A phenylalanine on one strand of the CdiI immunity protein domain from Amycolatopsis offers its ring to an 83-residue minibinder, at a site rich in nonpolar side chains. Structures and outcomes here are all computational, so a prediction, not an assay, decides how each mutant fares.

Target sequence: MIVKCTADSGGQRVAPAYGLTYVRPPEFRLARGREYEVYGFALFEKGPAFLVRNDDRYPEWYATSVFEVLDSAVPADWRAGRGDGYEFVLGYPELAASETVMAELVELRQDALRPFARRVQARTSALPVEATSPFATLVDLAAHFHQDYDLVADTVLGVVDAYAVGRAEEVRAVVAELDALFAAGMDEVVAHRIWIVEGWSMYDPARDGVTCLEWLKQVRDHLAGVVR

Starting binder: SRRRDRDDDEETITERVRNRDGDREYQVDIRWRRDRDDDGDRRDRFDIRITDPDGRDVLNASYYATSLTPSLLLPLLLRYVQD

Backbone model:
């Protein structure tokens, strides 16, 4: 199923908030006239929505009214599911099988993002990072934790070392930005936004019992040692 | 009622569909009405009802949507019932 964005702004959000409050960018994150592959359909209390990968490269539910349907074929592997906050959902099997996955996807949790990332086709990989992001340097580092990052090095700090090769200026910028964010009192909400939501890192520090905030401190301390 | 526009402003679809196991037959009803907001922008109204063999509502919902037609919505509802 393929849709074309016909709107310049999204108006109301139709998907419910499921827990953690993320500071999402206020921008619409779709471009008028651009085509998007649909990964799910849900009938929320506020209305029908399509799940697409937006221009910031993350899954989001948009009201169907912001689109024109170009290819109406319902993928054969879509399954139905029910849960809190929607009458039903149709989508790839992992999405439909669990209302926990539905909630975690809206919260942009790594365990929900991983199956979604496997469904995304390679032809959509060139989406731009938000040019005005105050975290653009850190988002670039987080993006180096791509789907195959575990093939880059044996440890997550080893992947950070691979990023740092030949990048002394960028590494200094990363350390300076992290120092400024910690001095400004960055909390877990902001750290998670940087590493997971905007960065779309395939490494979730929670697997190692580490918060995104703790992880960014480890990254800062590690990179400061590298460029000394 | 859309008496002024007569033929193109309203559509009703009724479809009977069996569940995956084939032992229960459901009825899917879609009523579509063309509408416009105060600015003249198109705003289609959908009334959706799915009833089980005992006459109980499985789904009864109404929405405004402009990009869904009955022909687009019906396959989605049938997939839901069949799955």
């Amino acid at each position: 199923m393929i849709v074309k964005c016909t709107a310049d702004s999204g108006g109301q959000r139709v998907a419910p908030a499921y827990g953690l409050t993320y500071v999402r960018p206020p921008e619409f994150r779709l471009a008028r006239g651009r085509e998007y592959e649909v990964y799910g359909f849900a009938l929320f209390e506020k209305g029908p929505a399509f799940l697409v990968r937006n221009d910031d490269r993350y899954p989001e539910w948009y009201a169907t009214s912001v689109f024109e349907v170009l290819d109406s074929a319902v993928p054969a592997d879509w399954r139905a599911g029910r849960g809190d906050g929607y009458e039903f959902v149709l989508g790839y099997p992992e999405l439909a099988a669990s209302e926990t996955v539905m909630a975690e996807l809206v919260e942009l949790r790594q365990d929900a993002l991983r199956p979604f990332a496997r469904r995304v086709q390679a032809r959509t990989s060139a989406l731009p990072v938000e040019a005005t992001s105050p975290f653009a340097t850190l988002v670039d580092l987080a993006a180096h934790f791509h789907q195959d990052y575990d093939l880059v090095a044996d440890t997550v700090l080893g992947v950070v070392d691979a990023y740092a090769v030949g990048r002394a200026e960028e590494v200094r910028a990363v350390v300076a930005e992290l120092d400024a964010l910690f001095a400004a009192g960055m909390d877990e909400v902001v750290a998670h936004r940087i590493w997971i939501v905007e960065g779309w890192s395939m490494y979730d520090p929670a697997r190692d019992g580490v918060t995104c905030l703790e992880w960014l401190k480890q990254v800062r301390d590690h990179l400061a040692g590298v460029v000394r | 009622s859309r008496r002024r526009d007569r033929d193109d402003d309203e559509e009703t679809i009724t479809e009977r569909v069996r569940n995956r196991d084939g032992d229960r037959e459901y009825q899917v009803d879609i009523r579509w009405r063309r509408d416009r907001d105060d600015d003249g922008d198109r705003r289609d109204r959908f009334d959706i009802r799915i009833t089980d063999p005992d006459g109980r509502d499985v789904l009864n919902a109404s929405y405004y949507a402009t990009s869904l037609t009955p022909s687009l919505l019906l396959p989605l509802l049938l997939r839901y019932v069949q799955d």

That phenylalanine is target F88, and binder L59, L77 and Y80 gather around it. The binder's helix also covers target F41, V74 and L90, while its fifth strand and the following loop lie near target L43, P48 and T64. Each mutant is built on and compared with the reference, the best design so far. Replacements are always in the binder.

In the T66->V + L68->G + L77->K mutant, the predicted interaction with the target is greatly weakened. In the starting design, loop residue T66 grazes target S65, L68 rests on target P48 and T64, and helix residue L77 leans on target F88. The mutant has no reliable placement on the target. Glycine removes a nonpolar side chain and lysine brings charge to a nonpolar contact, so either could be responsible.

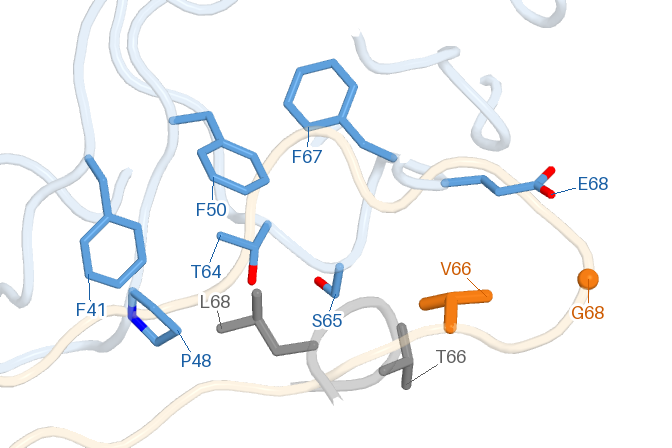
L68->G and T66->V, overlaid on the reference pose near target P48, T64 and S65, with old side chains gray, new ones orange and target residues blue. Throughout, dashed lines are the polar contacts of just the one model drawn; the text counts only contacts that most of the models share.

Within the binder, the Y63->F replacement increases predicted affinity, and this mutant becomes the reference. On the fifth strand, tyrosine touches target L43, K46, G47 and P48 and hydrogen bonds to the backbone of target F44. Phenylalanine keeps only L43 and P48. The shorter contact list does not explain the gain, but a plain ring may suit these nonpolar neighbours better than one whose hydroxyl must shed water.

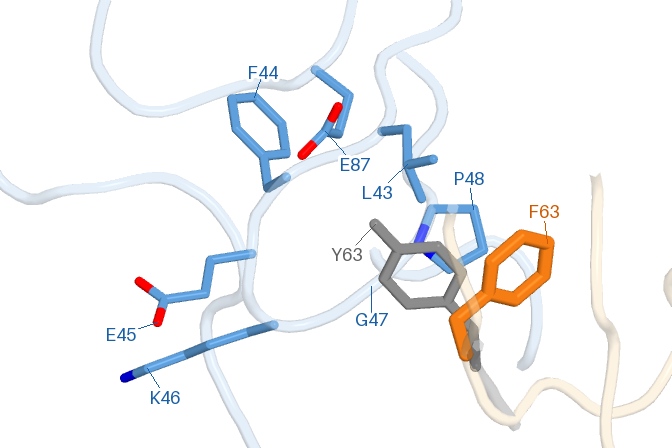
Y63->F beside target L43, F44, K46, G47 and P48.

Mutant L68->A + L77->M + R79->A shows a large loss of predicted affinity. Alanine at 68 no longer reaches target P48, while methionine at 77 still meets target F88. In the helix, binder R79 hydrogen bonds to the backbone of target V74, P75 and W78 and lies against V74 and L90; alanine retains only the packing on V74. Binder L76 and Y80 pick up target M1 and L90, respectively. Lost packing at the two shortened side chains is a plausible cause, though no replacement is isolated.

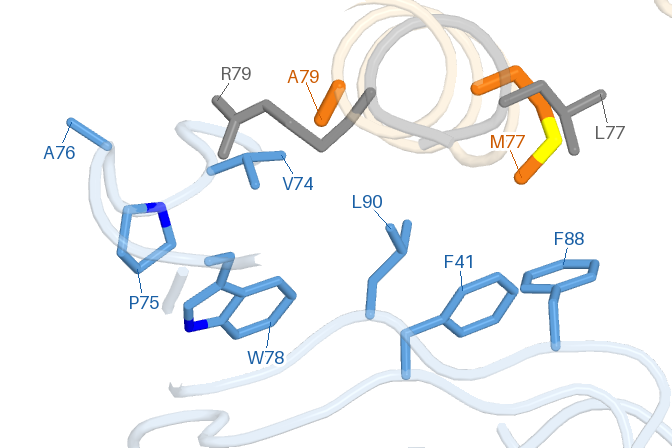
R79->A and L77->M with target V74, P75, W78, F88 and L90.

When F63->Y + L76->I + Y80->L is introduced, the modelled complex is much weaker. Position 63 regains its less favored tyrosine, still against target L43 and P48. In the helix, L76 sits among target F41, V74 and L90, whereas isoleucine keeps F41 and shifts to M1 and F88. Leucine at 80 holds target F88 but loses the tyrosine's contact with A80 and its hydrogen bond to R82. Both helix replacements are nonpolar, which hints that shape matters too, although the reversal at 63 clouds this reading.

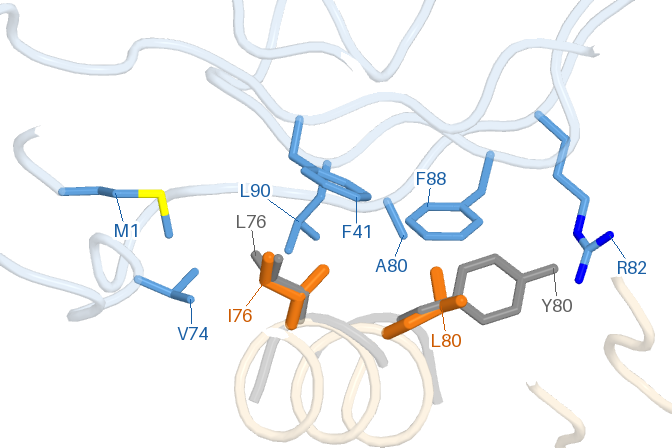
L76->I and Y80->L among target M1, F41, V74, R82, F88 and L90.

The likely effect of L76->R + Y80->E + D83->N is that binding gets far weaker. No dependable pose emerges. Arginine puts a charge where leucine fits between target F41, V74 and L90, and glutamate puts another where a ring covers target F88. Both are probably harsher than the change at 83, where the reference's aspartate touches target R79 and A80.

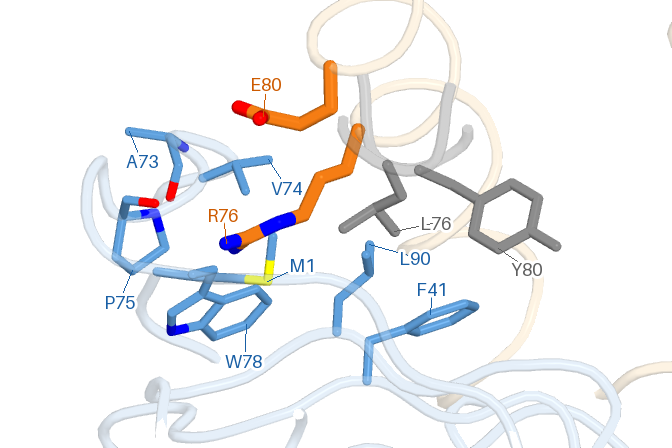
L76->R and Y80->E, overlaid on the reference pose near target F41, V74, W78 and L90.

When it comes to L77->E, predicted binding gets much worse. The leucine lies against target F88, and with glutamate the binder has no convincing position on the target. This single replacement suggests that a carboxylate is a poor partner for the ring, and that a modest-looking nonpolar contact can matter greatly.

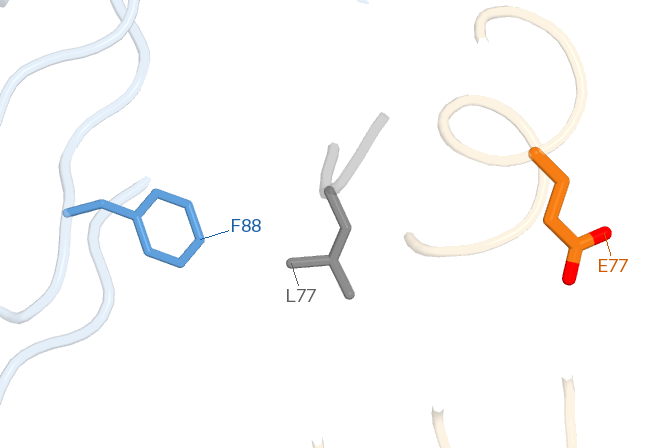
L77->E, overlaid on the reference pose next to target F88.

In the R31->V mutant, the computed interaction is essentially preserved. Neither side chain at this position on the third strand makes lasting contact with the target, which probably explains why losing the charge matters so little.

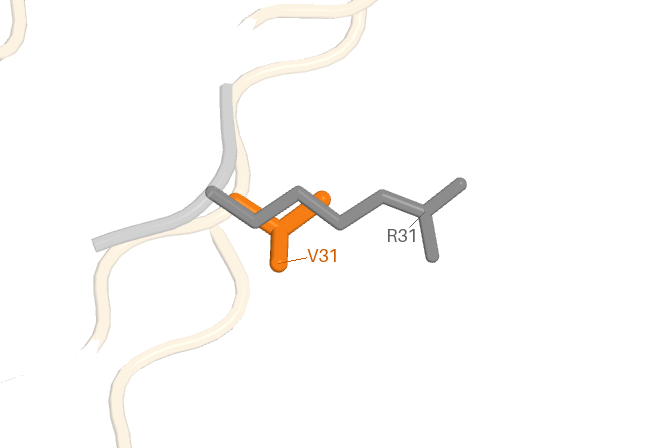
R31->V, with no target residue near enough to be drawn.

The R79->M replacement leaves predicted affinity about the same. Methionine gives up the arginine's hydrogen bonds to the target backbone, but still lies on target V74 and L90 and adds packing against W78. A long side chain covering this patch seems to be enough, with the extra packing perhaps offsetting the lost bonds. Binder R79 stays in the reference.

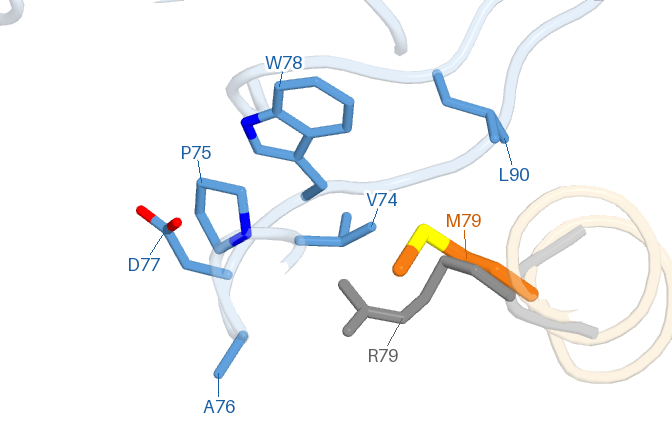
R79->M beside target V74, P75, W78 and L90.

For I48->F + A65->L + T66->S, the prediction is a large loss of affinity. In the reference, I48 on the fourth strand just brushes target L43, A65 on the fifth sits at the edge of target P48, T64 and S65, and T66 forms a backbone hydrogen bond with S65. The mutant cannot be placed with any certainty. Its two bulkier side chains may crowd the interface or disturb the binder's own fold.

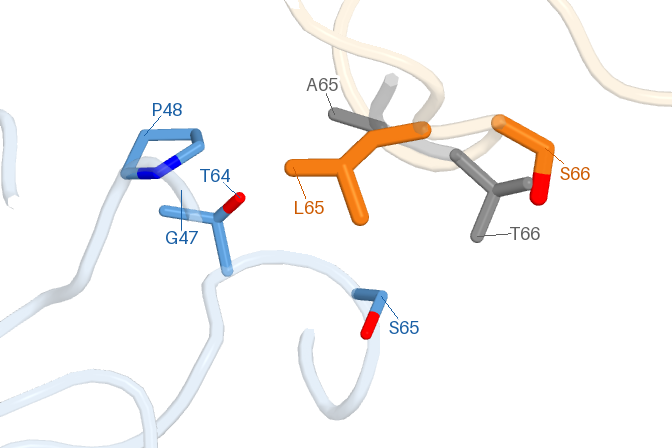
A65->L and T66->S near target G47, P48, T64 and S65.

With N60->D + Y80->F + D83->S, the modelled complex is tighter, and this mutant becomes the reference. Position 60, on the fifth strand, has no lasting target contact before or after. Phenylalanine at 80 stays on target F88 and packs against R82 instead of hydrogen bonding to it, while its contact with target A80 lapses. Serine at 83 preserves the aspartate's contacts with target R79 and A80, including the hydrogen bond to the A80 backbone. Binder R79 also gains target A76. A less polar ring may suit F88, but the gain belongs to the three replacements together.

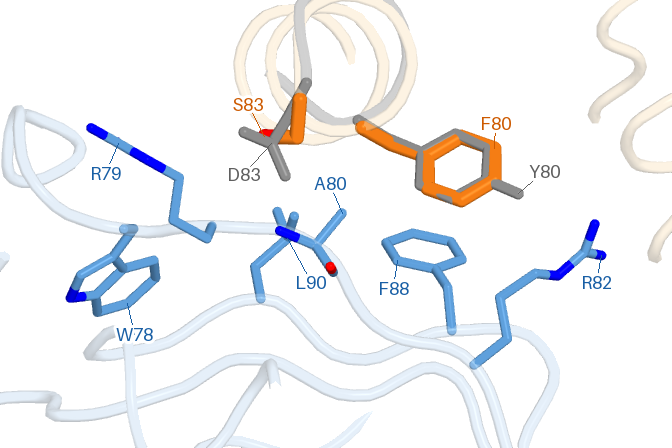
Y80->F and D83->S with target R79, A80, R82 and F88.

The expected effect of T66->S is that binding gets neither stronger nor weaker. The backbone hydrogen bond to target S65 fades to a light touch, apparently at little cost. This points toward I48->F or A65->L as the source of the earlier loss, although the reference has since changed.

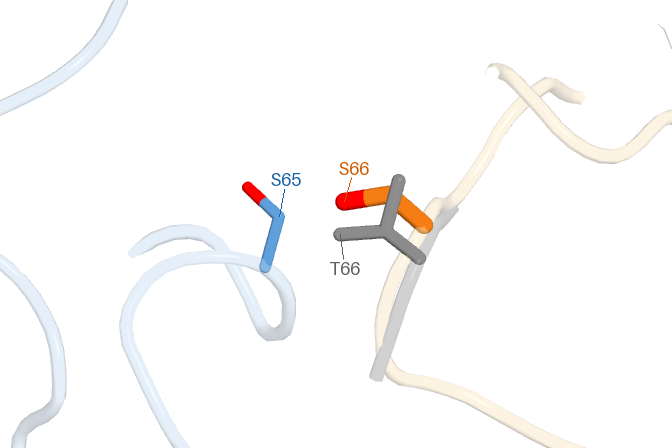
T66->S next to target S65.

As for R16->L + I50->V + S67->G, predicted binding stays roughly where it is. Positions 16 and 50, on the second and fourth strands, make no steady target contact in either form. In the loop, S67 hydrogen bonds to the backbone of target S65 and F67, whereas glycine only skims F67 and V69. Binder T66 loses its bond to target S65 too, so the loop's polar contacts appear dispensable.

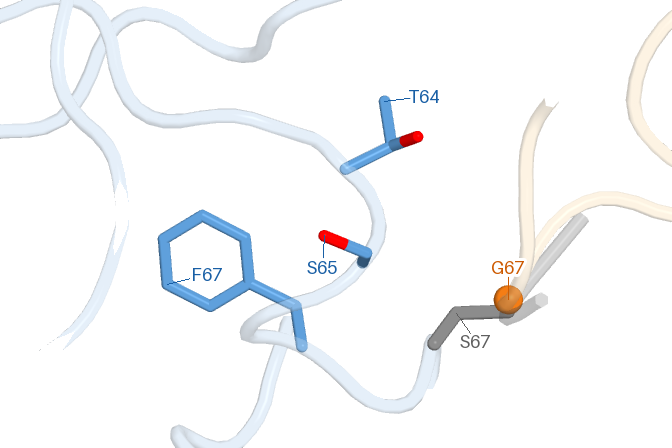
S67->G near target T64, S65 and F67.

In the mutant carrying S67->G alone, the modelled interaction is preserved. The serine's hydrogen bonds again disappear, leaving a faint contact with target F67. Such bonds may be worth little because water can satisfy the same groups.

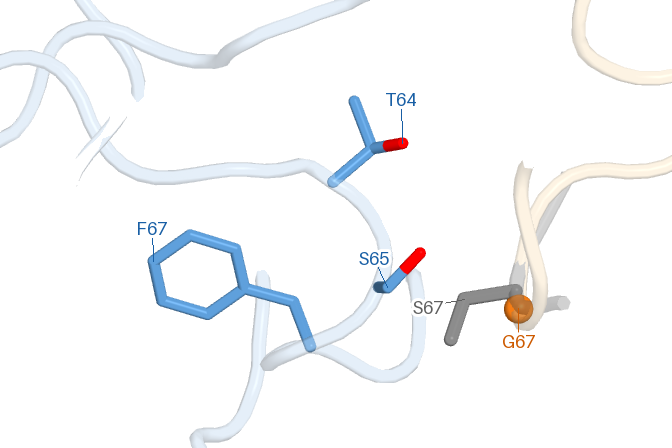
S67->G as a single replacement, beside target T64, S65 and F67.

The D38->E replacement does not appreciably alter predicted affinity. It lengthens a loop side chain while keeping its charge, and neither version settles against the target.

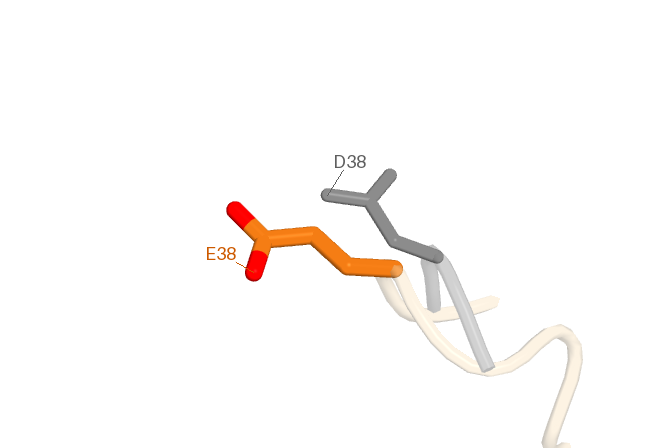
D38->E, with no target residue within drawing range.

Mutant T66->S + P70->A + P75->S is about level with the reference in predicted affinity. Serine at 66 again loosens the link to target S65. In the helix, position 70 has no steady target contact and position 75 only grazes target V74, with or without proline. Binder L68 gains target F41, binder R79 swaps its hydrogen bond to target W78 for packing, and binder F80 loses target R82. These shifts seem either minor or offsetting.

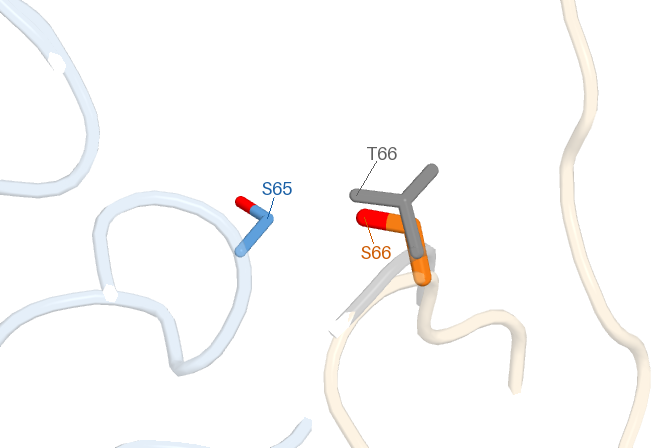
T66->S, from the mutant that also has P70->A and P75->S, beside target S65.

When R20->K + R79->F + F80->V is introduced, the predicted complex is weaker. Lysine at loop position 20 avoids the arginine's closeness to the like-charged target R79. Phenylalanine at binder 79 packs on target V74, W78, R79 and L90 but forms none of the former hydrogen bonds. Valine at 80 touches target F88 and L90 and loses R82. Binder L73 gains target F41, while binder S83 stops packing on target R79 and A80. Since methionine manages without the bonds at 79, the missing ring at 80 or the rigid one at 79 is a likelier cause.

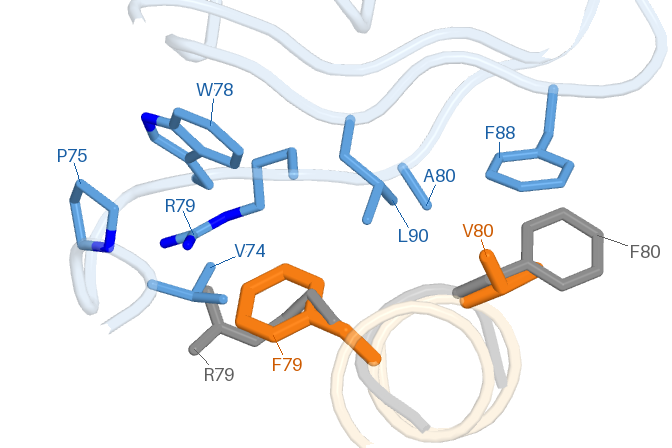
R79->F and F80->V among target V74, W78, R79, F88 and L90.

The best design overall carries N60->D + Y63->F + Y80->F + D83->S. It has a well-defined modelled interface and is predicted to bind far better than the starting design.

Final binder: SRRRDRDDDEETITERVRNRDGDREYQVDIRWRRDRDDDGDRRDRFDIRITDPDGRDVLDASFYATSLTPSLLLPLLLRFVQS

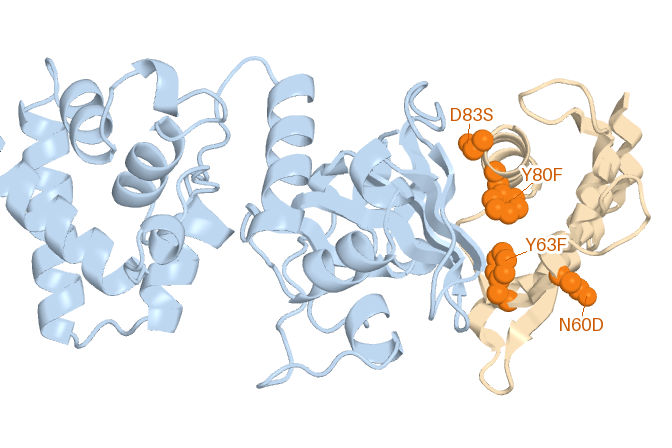
The whole final complex, with the target pale blue, the binder pale orange and side chains that differ from the start as orange spheres.

The predictions favor a binder that covers this target's nonpolar patches with well-fitted nonpolar side chains. The clearest cases are binder 63, where phenylalanine beats tyrosine against target L43 and P48, and binder 77, where leucine on target F88 far outperforms glutamate. Combined replacements suggest keeping leucine at 68 against target P48, leucine at 76 among target F41, V74 and L90, and an aromatic ring at 80 on target F88. Binder 79 accepts a long, flexible arginine or methionine over target V74 and L90, while the hydrogen bonds from 66, 67 and 79 appear optional. On this evidence, the things to avoid are charge at 77 and probably at 76 and 80, smaller side chains at 68 and 80, and added bulk at 48 and 65 together.